User: The target is 2-amino-4-hydroxy-6-hydroxymethyldihydropteridine pyrophosphokinase from an Omnitrophica bacterium. How does this 73-residue minibinder sit on it?

Target: MAIVYIGIGSNVGDREAHIERALAELTESGITIRKQASVIETDPVGGPPQGRYLNSVCEAETELSPRALLAVLKNIEQAVGRSETVRNGPREIDLDILLYDEVVLESSDLIIPHPRMLDREFVMRPLREIAPQVAERITGASD

Starting design: QAAKARMYALFALAFARRQGHPLDSPEAREARRRFLDGLGFGDPDLRERFSRAELERIWDRALRRVRREAAAQ

In silico complex, binder last:
Amino acid sequence: MAIVYIGIGSNVGDREAHIERALAELTESGITIRKQASVIETDPVGGPPQGRYLNSVCEAETELSPRALLAVLKNIEQAVGRSETVRNGPREIDLDILLYDEVVLESSDLIIPHPRMLDREFVMRPLREIAPQVAERITGASD
Amino acid sequence: QAAKARMYALFALAFARRQGHPLDSPEAREARRRFLDGLGFGDPDLRERFSRAELERIWDRALRRVRREAAAQ
Repeated sequence: MAIVYIGIGSNVGDREAHIERALAELTESGITIRKQASVIETDPVGGPPQGRYLNSVCEAETELSPRALLAVLKNIEQAVGRSETVRNGPREIDLDILLYDEVVLESSDLIIPHPRMLDREFVMRPLREIAPQVAERITGASD
Repeated sequence: QAAKARMYALFALAFARRQGHPLDSPEAREARRRFLDGLGFGDPDLRERFSRAELERIWDRALRRVRREAAAQ
């Protein structure tokens, strides 16, 4: 059983409904949601002009391997959303693996810890809300 | 950025400990060698950002943190 942190984002359509559906799909896939951060609204980073994001982070438990978890998240993204428009364009739902226990993994399509999480306040603020000791540890704020 | 590099060092050390390898084990020494060579970073720009001396200081900071965590158990 691993503790994982999943970043959640939506910036098209009924964004709240997309997030709620994604959380339900995670649970239906056997992933136990332990905590969910308050949803925050943020401006998009990069890409073409697009609507604002709703972002959250959840802490979950899973027996899935990192690779199997990635596959489940990709399936949920497809089930909630049906279209791919442009790179970094609008998304019904984005699901990212931020942390998987203390695993370090680097491959062409899966990097853990997420390589951009420490630079993203829309990740770090929700993470600090639900897991302040984890956030302190990975940033070294109390070193 | 130094915080990202530190996070990778921290997790490499924590992983070795979880696998039962002491912090002075051959496995921990290999993890350090890889880190100082700029291996295992997911961001290519990060591995070009630091001199070896800077990476040594970052590794030592992470090591002190892991030792503090171990002592608190």

Reply: Every structure and binding effect here is computed by a predictive model, not measured. Residues numbered 99 or higher are the target's, and the others named are the binder's.

Helix 1 lays Met7, Tyr8 and Phe11 over a hydrophobic target patch formed by Leu99, Val104, Pro113, Leu118 and Ile138. Salt bridges flank it, joining Lys4 to Asp119 and Arg18 to Glu102. Helix 4 brings charged side chains to the target's Glu136, Arg137 and Asp143.

User: Take that as the template, to be replaced whenever a design improves on it. What does p.Phe11Met/p.Arg18Lys do? Phe11 touches Leu99, Glu102, Val104, Pro113 and Ile138, while Arg18 pairs with Glu102.

Reply: Predicted affinity decreases sharply, and the binder has no reliable placement. Flexible methionine may fill the patch less well than a ring, and lysine has less reach than arginine, but their effects cannot be separated.

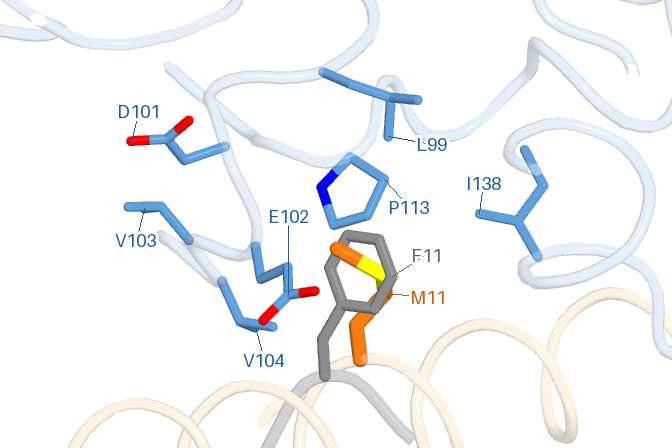
The p.Phe11Met site with Leu99, Val104, Pro113 and Ile138, showing the old side chain in gray, the new in orange and target residues in blue. Only one of the repeated predictions is pictured each time, with dashes for its possible hydrogen bonds; only those that persist from model to model count as bonds in the text.

User: What about p.Arg47Phe/p.Arg65Gln? Arg47 in helix 3 pairs with Glu106, and Arg65 in helix 4 bridges Glu136 and Asp143 while lying against Arg137.

Reply: This design is far inferior by the score. Its position on the target becomes uncertain, plausibly because two positive charges facing acidic residues disappear together.

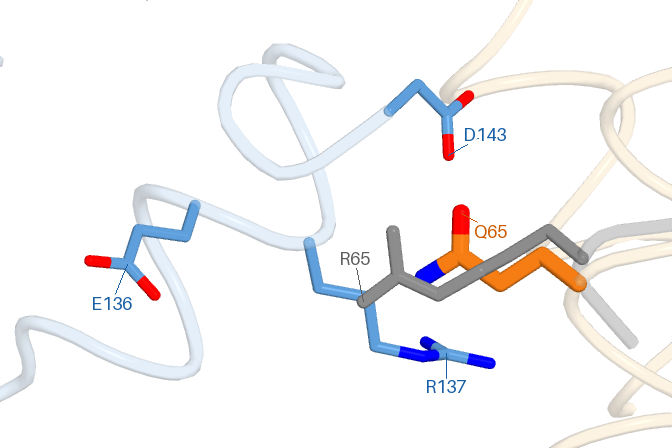
The p.Arg65Gln mutation beside the target's Glu136, Arg137 and Asp143.

User: In helix 1, Leu10 rests against Arg137 and Ala14 against Glu102. How does p.Leu10Ala/p.Ala14Arg fare?

Reply: It is much less likely to bind, by the model, and no dependable arrangement emerges. Shortening leucine may remove support for Arg137, while the new arginine may crowd its surroundings. Either could be responsible.

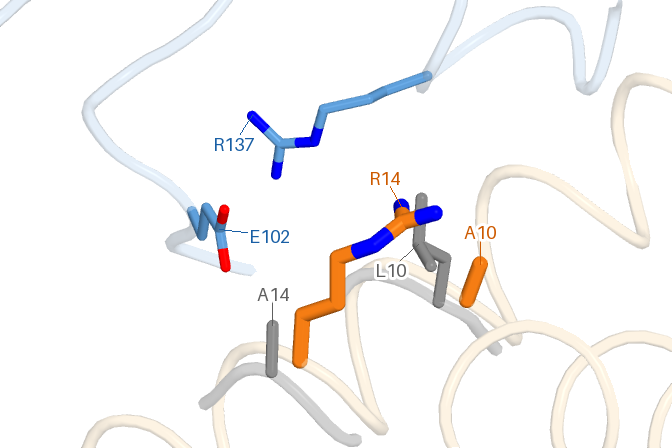
The p.Leu10Ala/p.Ala14Arg pair with the target's Glu102 and Arg137.

User: And p.Phe11Pro, replacing the ring in the hydrophobic patch?

Reply: There is a large decrease in predicted affinity, leaving no trustworthy contacts to read. Proline offers less surface and lacks a backbone amide hydrogen, so it probably both vacates the patch and disturbs helix 1.

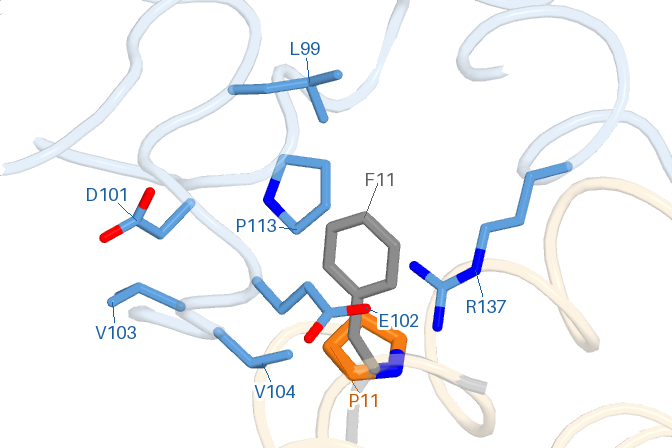
The p.Phe11Pro variant laid onto the earlier pose, near the target's Leu99, Val104 and Pro113.

User: Phe41, in a binder loop, only grazes Glu106. What happens with p.Phe41Arg?

Reply: By the score it is far inferior, and the model cannot settle on a placement. Such a marginal contact does not explain the loss. The ring may instead help hold the binder's own loop in shape.

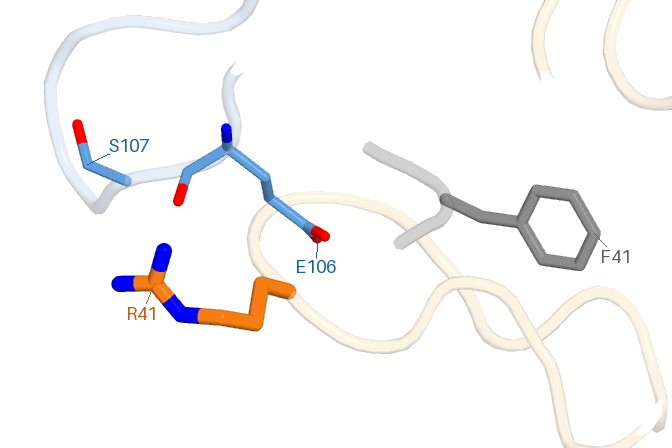
The p.Phe41Arg variant laid onto the earlier pose, by the target's Glu106 and Ser107.

User: Lys4, early in helix 1, lies against Leu118 and pairs with Asp119. What of p.Lys4Ala?

Reply: Binding becomes much less likely, by the model, so the starting design remains the template. The complex is poorly defined, perhaps because alanine has neither the reach nor the polar tip to engage this edge of the site.

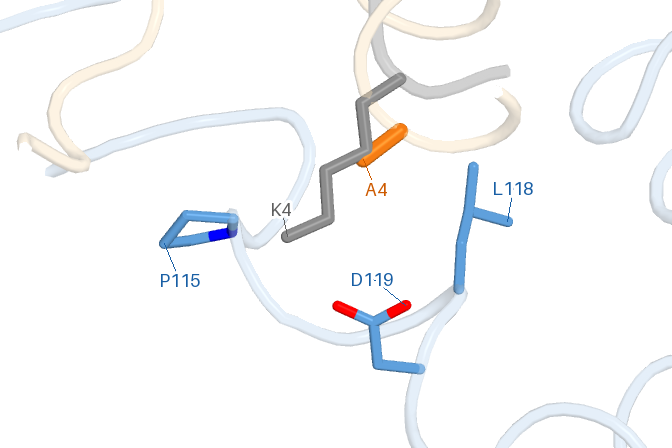
The p.Lys4Ala mutation with the target's Pro115, Leu118 and Asp119.

User: Arg6 in helix 1 hydrogen-bonds to the backbone of Arg137 and forms a salt bridge with Asp143. What does p.Arg6Trp do?

Reply: Predicted affinity increases, and this becomes the template. Trp6 keeps the backbone hydrogen bond and lies against Thr139, Gly140 and Asp143. Its indole combines a hydrogen-bond donor with a broad flat face, which seems to more than repay the lost salt bridge.

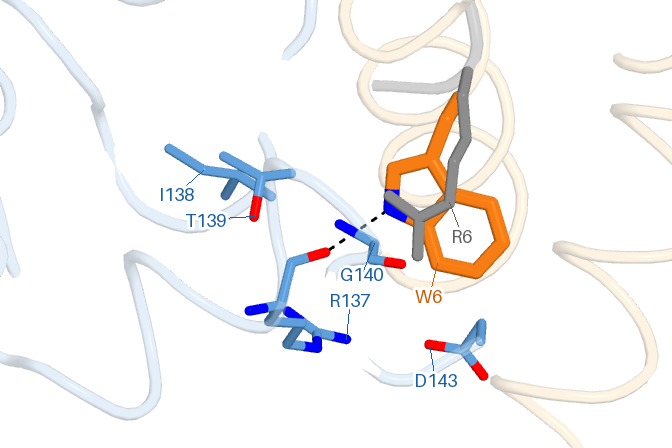
The p.Arg6Trp mutation among the target's Arg137, Thr139, Gly140 and Asp143.

User: With Trp6 in place, Tyr8 touches Val104 and Phe11 still occupies the patch. How about p.Tyr8Val/p.Phe11Tyr?

Reply: The design is superior by the score, and both mutations join the template. Tyr11 keeps the same partners as phenylalanine, while Val8 makes no lasting target contact. Elsewhere, Phe15 now meets Val103 and Val104, Phe41 reaches Pro113, and Lys4 loses its salt bridge to Asp119. The binder may be settling so that more hydrophobic surface is buried, though neither mutation can take the credit alone.

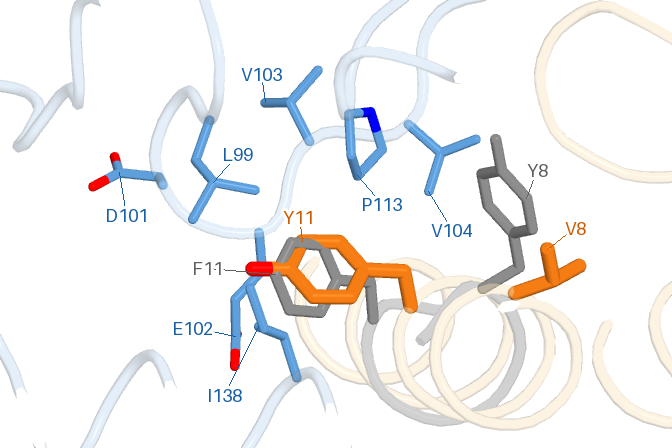
The p.Tyr8Val/p.Phe11Tyr pair with the target's Leu99, Glu102, Val104, Pro113 and Ile138.

User: Arg61 in helix 4 leans on Asp143. What follows from p.Arg61Lys?

Reply: Predicted affinity is essentially unchanged, and the template keeps arginine. Lys61 hydrogen-bonds to the backbone of Asp143, suggesting that either long, positive side chain can serve here.

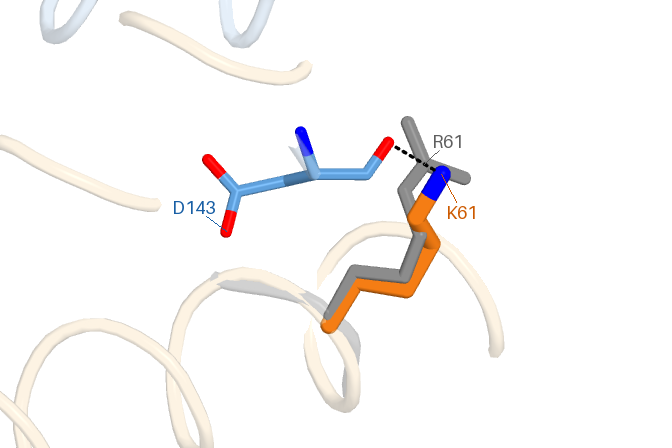
The p.Arg61Lys mutation next to the target's Asp143.

User: Glu69, also in helix 4, pairs with Arg137 but sits near the like-charged Glu102. What does p.Glu69Leu give?

Reply: A design much less likely to bind, by the model, with no convincing docked position. The salt bridge to Arg137 probably matters more than any relief from repulsion by Glu102.

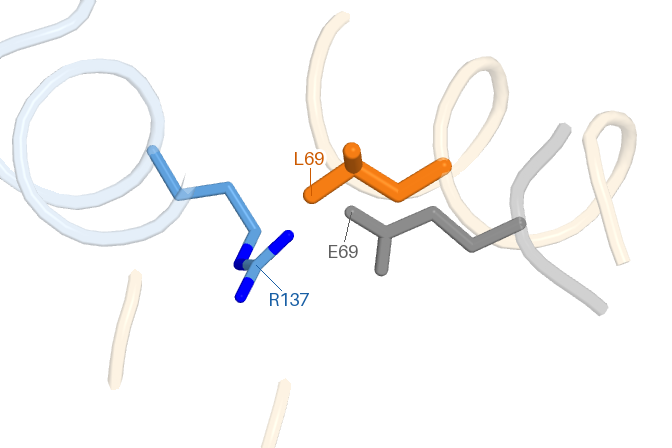
The p.Glu69Leu mutation beside the target's Arg137.

User: What about p.Ala14Ile, where alanine's methyl group meets Glu102?

Reply: It is inferior by the score. Ile14 still touches Glu102, and contacts appear between Ala3 and Thr139 and between Arg18 and Glu102. However, Tyr11 loses Leu99 and Phe15 loses Val103. The branched side chain may wedge helix 1 away from the hydrophobic patch.

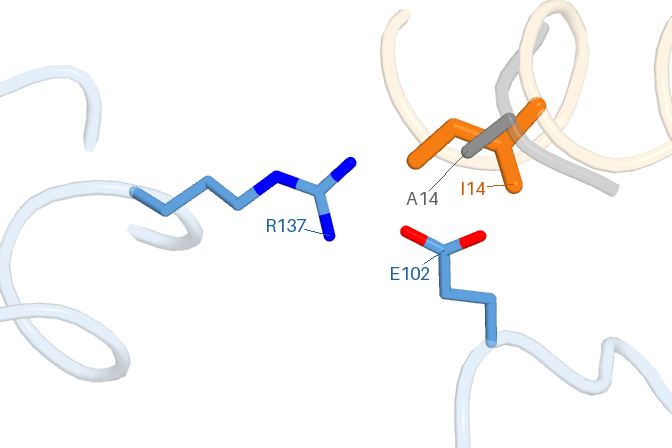
The p.Ala14Ile mutation with the target's Glu102 and Arg137.

User: How does p.Tyr11Thr/p.Ala14Tyr do? Tyr11 spans the patch, and both original residues touch Glu102.

Reply: Predicted affinity decreases steeply, and the binding geometry is unresolved. Threonine is probably too short to replace the ring, and tyrosine may be too bulky for position 14. Their shares of the loss are unknown.

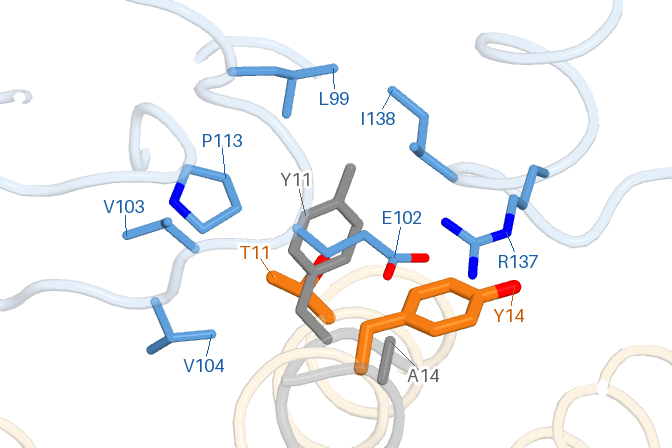
The p.Tyr11Thr/p.Ala14Tyr variant laid onto the earlier pose, with the target's Glu102, Val104, Pro113 and Arg137.

User: In the binder loop, Gly40 brushes Glu106 and the backbone of Gly42 hydrogen-bonds to it. What about p.Gly40His/p.Gly42Ser?

Reply: That design is far inferior by the score. Both Glu106 contacts persist and Lys4 regains Asp119, while Phe15 loses Val104. These modest shifts hardly explain so large a drop. One or both glycines may allow backbone angles that the loop needs.

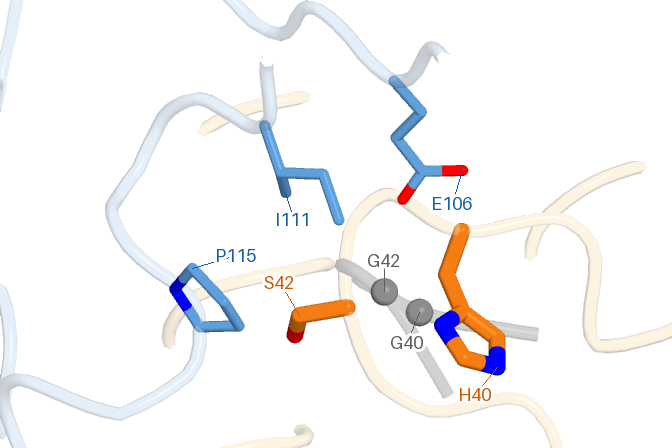
The p.Gly40His/p.Gly42Ser pair near the target's Glu106, Ile111 and Pro115.

User: Arg61 touches Asp143, and Arg68, further along helix 4, forms a salt bridge with it. What does p.Arg61Gln/p.Arg68Tyr do?

Reply: The binder is less likely to bind, by the model. Neither new residue holds a consistent target contact, and Trp6 and Arg65 also let go of Asp143. The cluster of positive charges appears to keep the target's acidic chain end in place for its neighbours too.

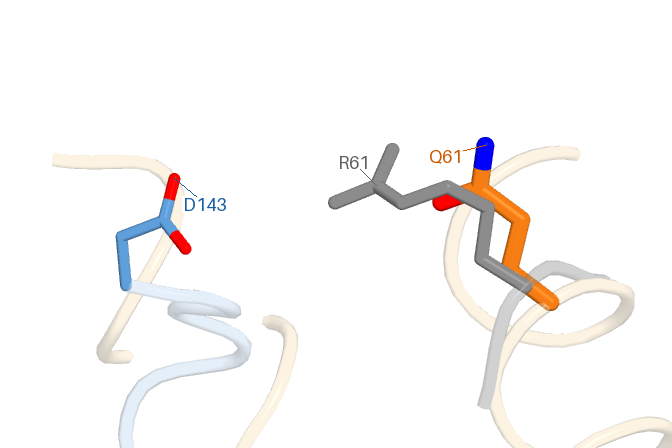
The p.Arg61Gln mutation with the target's Asp143.

User: In the template, Lys4 hydrogen-bonds to the backbone of Pro115, and Phe15 in helix 1 covers Val103 and Val104. And p.Lys4Tyr/p.Phe15Gln?

Reply: Predicted affinity decreases greatly. Tyr4 bonds to the backbone of Pro113 and nestles against Pro113, Pro115 and Leu118, and Trp6, Met7 and Gly40 gain contacts too. But Gln15 only skims Glu102 and Val103, Tyr11 loses Val104, and Phe41 loses Pro113. Weaker packing around the valines may outweigh the gains, although the two mutations are not separated.

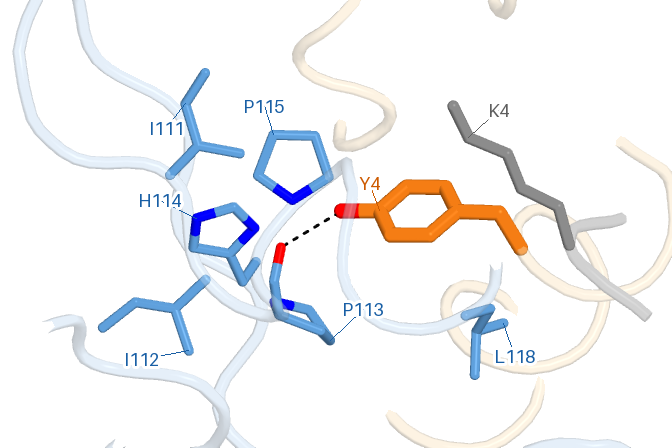
The p.Lys4Tyr mutation among the target's Pro113, Pro115 and Leu118.

User: What happens with p.Tyr11Leu, at the ring that touches Leu99, Glu102, Val104, Pro113 and Ile138?

Reply: By the score, the design is far inferior, and it cannot be placed with any certainty. Hydrophobicity alone seems insufficient. Every design without an aromatic residue here fares badly, which points to a need for the ring's size and flatness.

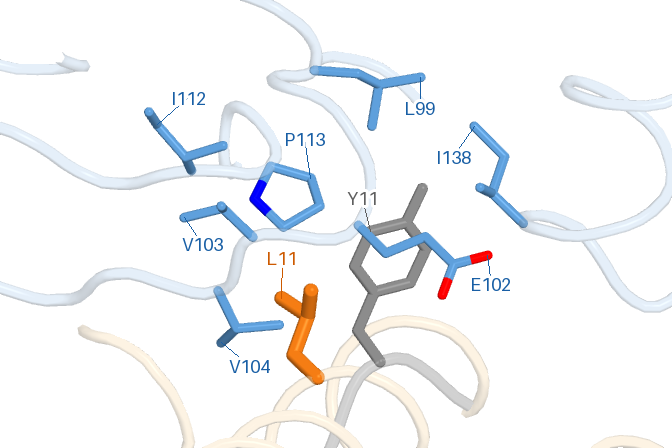
The p.Tyr11Leu mutation with the target's Leu99, Val104, Pro113 and Ile138.

User: Arg65 bridges Glu136 and Asp143, close to the positive Arg137. What does p.Arg65Met change?

Reply: Predicted affinity decreases. Met65 makes only glancing contact with Arg137 and Ser142, and Trp6 loses Asp143. Methionine offers length without charge, so the missing salt bridges are the likely cause, consistent with the earlier design carrying glutamine here.

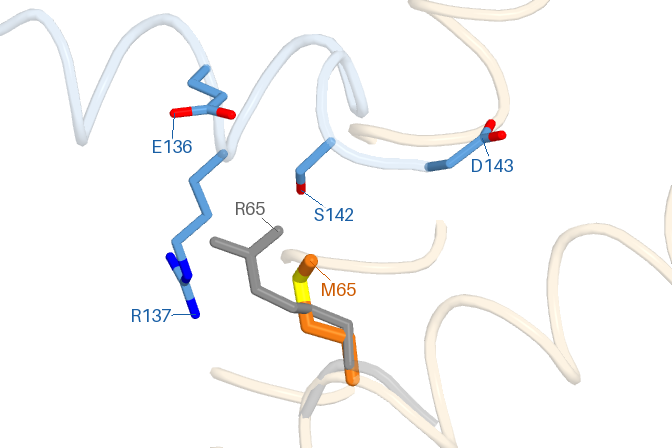
The p.Arg65Met mutation beside the target's Glu136, Arg137, Ser142 and Asp143.

User: And p.Ala14Arg by itself, where alanine sits against Glu102?

Reply: It is much less likely to bind, by the model, and the template stays as it is. No credible complex forms in the prediction, despite the opposite charge on Glu102. Together with the isoleucine result, this suggests too little room for a large side chain.

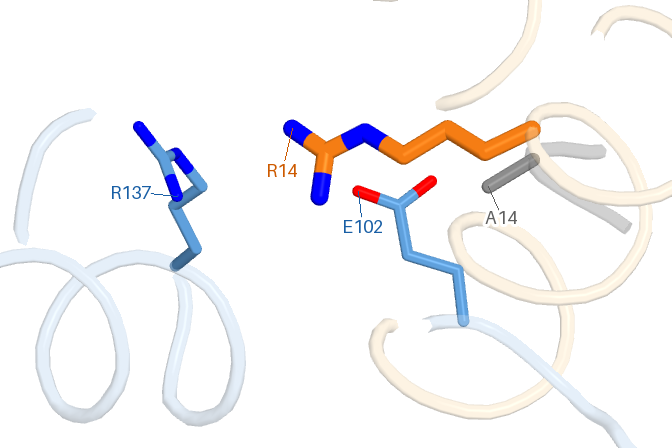
The p.Ala14Arg mutation with the target's Glu102 and Arg137.

User: Which design comes out best overall?

Reply: The one carrying p.Arg6Trp/p.Tyr8Val/p.Phe11Tyr. It is far superior to the starting design by the score, and its interface is predicted with confidence.

Its sequence: QAAKAWMVALYALAFARRQGHPLDSPEAREARRRFLDGLGFGDPDLRERFSRAELERIWDRALRRVRREAAAQ

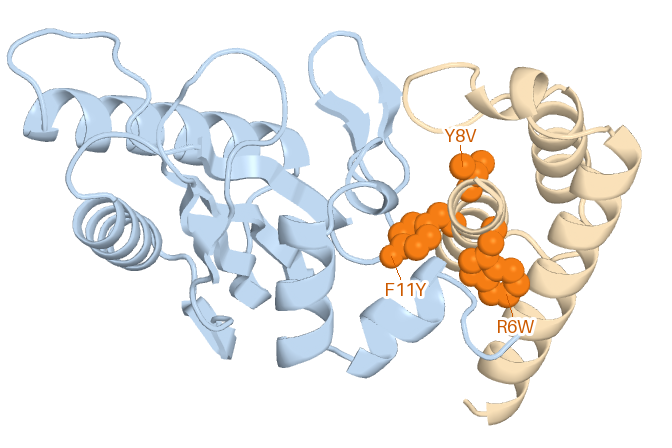
The whole final complex, with the target pale blue, the binder pale orange and side chains that differ from the start as orange spheres.

User: What does this target want from a binder?

Reply: The predictions favor a hydrophobic centre with a charged rim. At the centre, they favor an aromatic ring at binder position 11, with Met7, Phe15 and Phe41 extending the cover over the target's Val103, Val104, Pro113 and Ile138. Tryptophan suits position 6, where it both hydrogen-bonds and packs against the target's tail. Position 8 can do without its ring, at least alongside Tyr11.

Around the rim, they favor positive side chains at 61, 65 and 68 facing Asp143 and Glu136, with lysine about as good as arginine at 61. Glu69 supplies the counter-charge for Arg137, Arg18 pairs with Asp101 and Glu102, and Lys4 reaches the backbone of Pro115.

They disfavor nonaromatic residues at 11, larger replacements for Ala14, trimming Lys4, and neutralizing Arg65 or Glu69. The loop from Gly40 to Gly42 also fares best unchanged. New contacts at the rim are no assurance of higher predicted affinity when the central rings lose their own.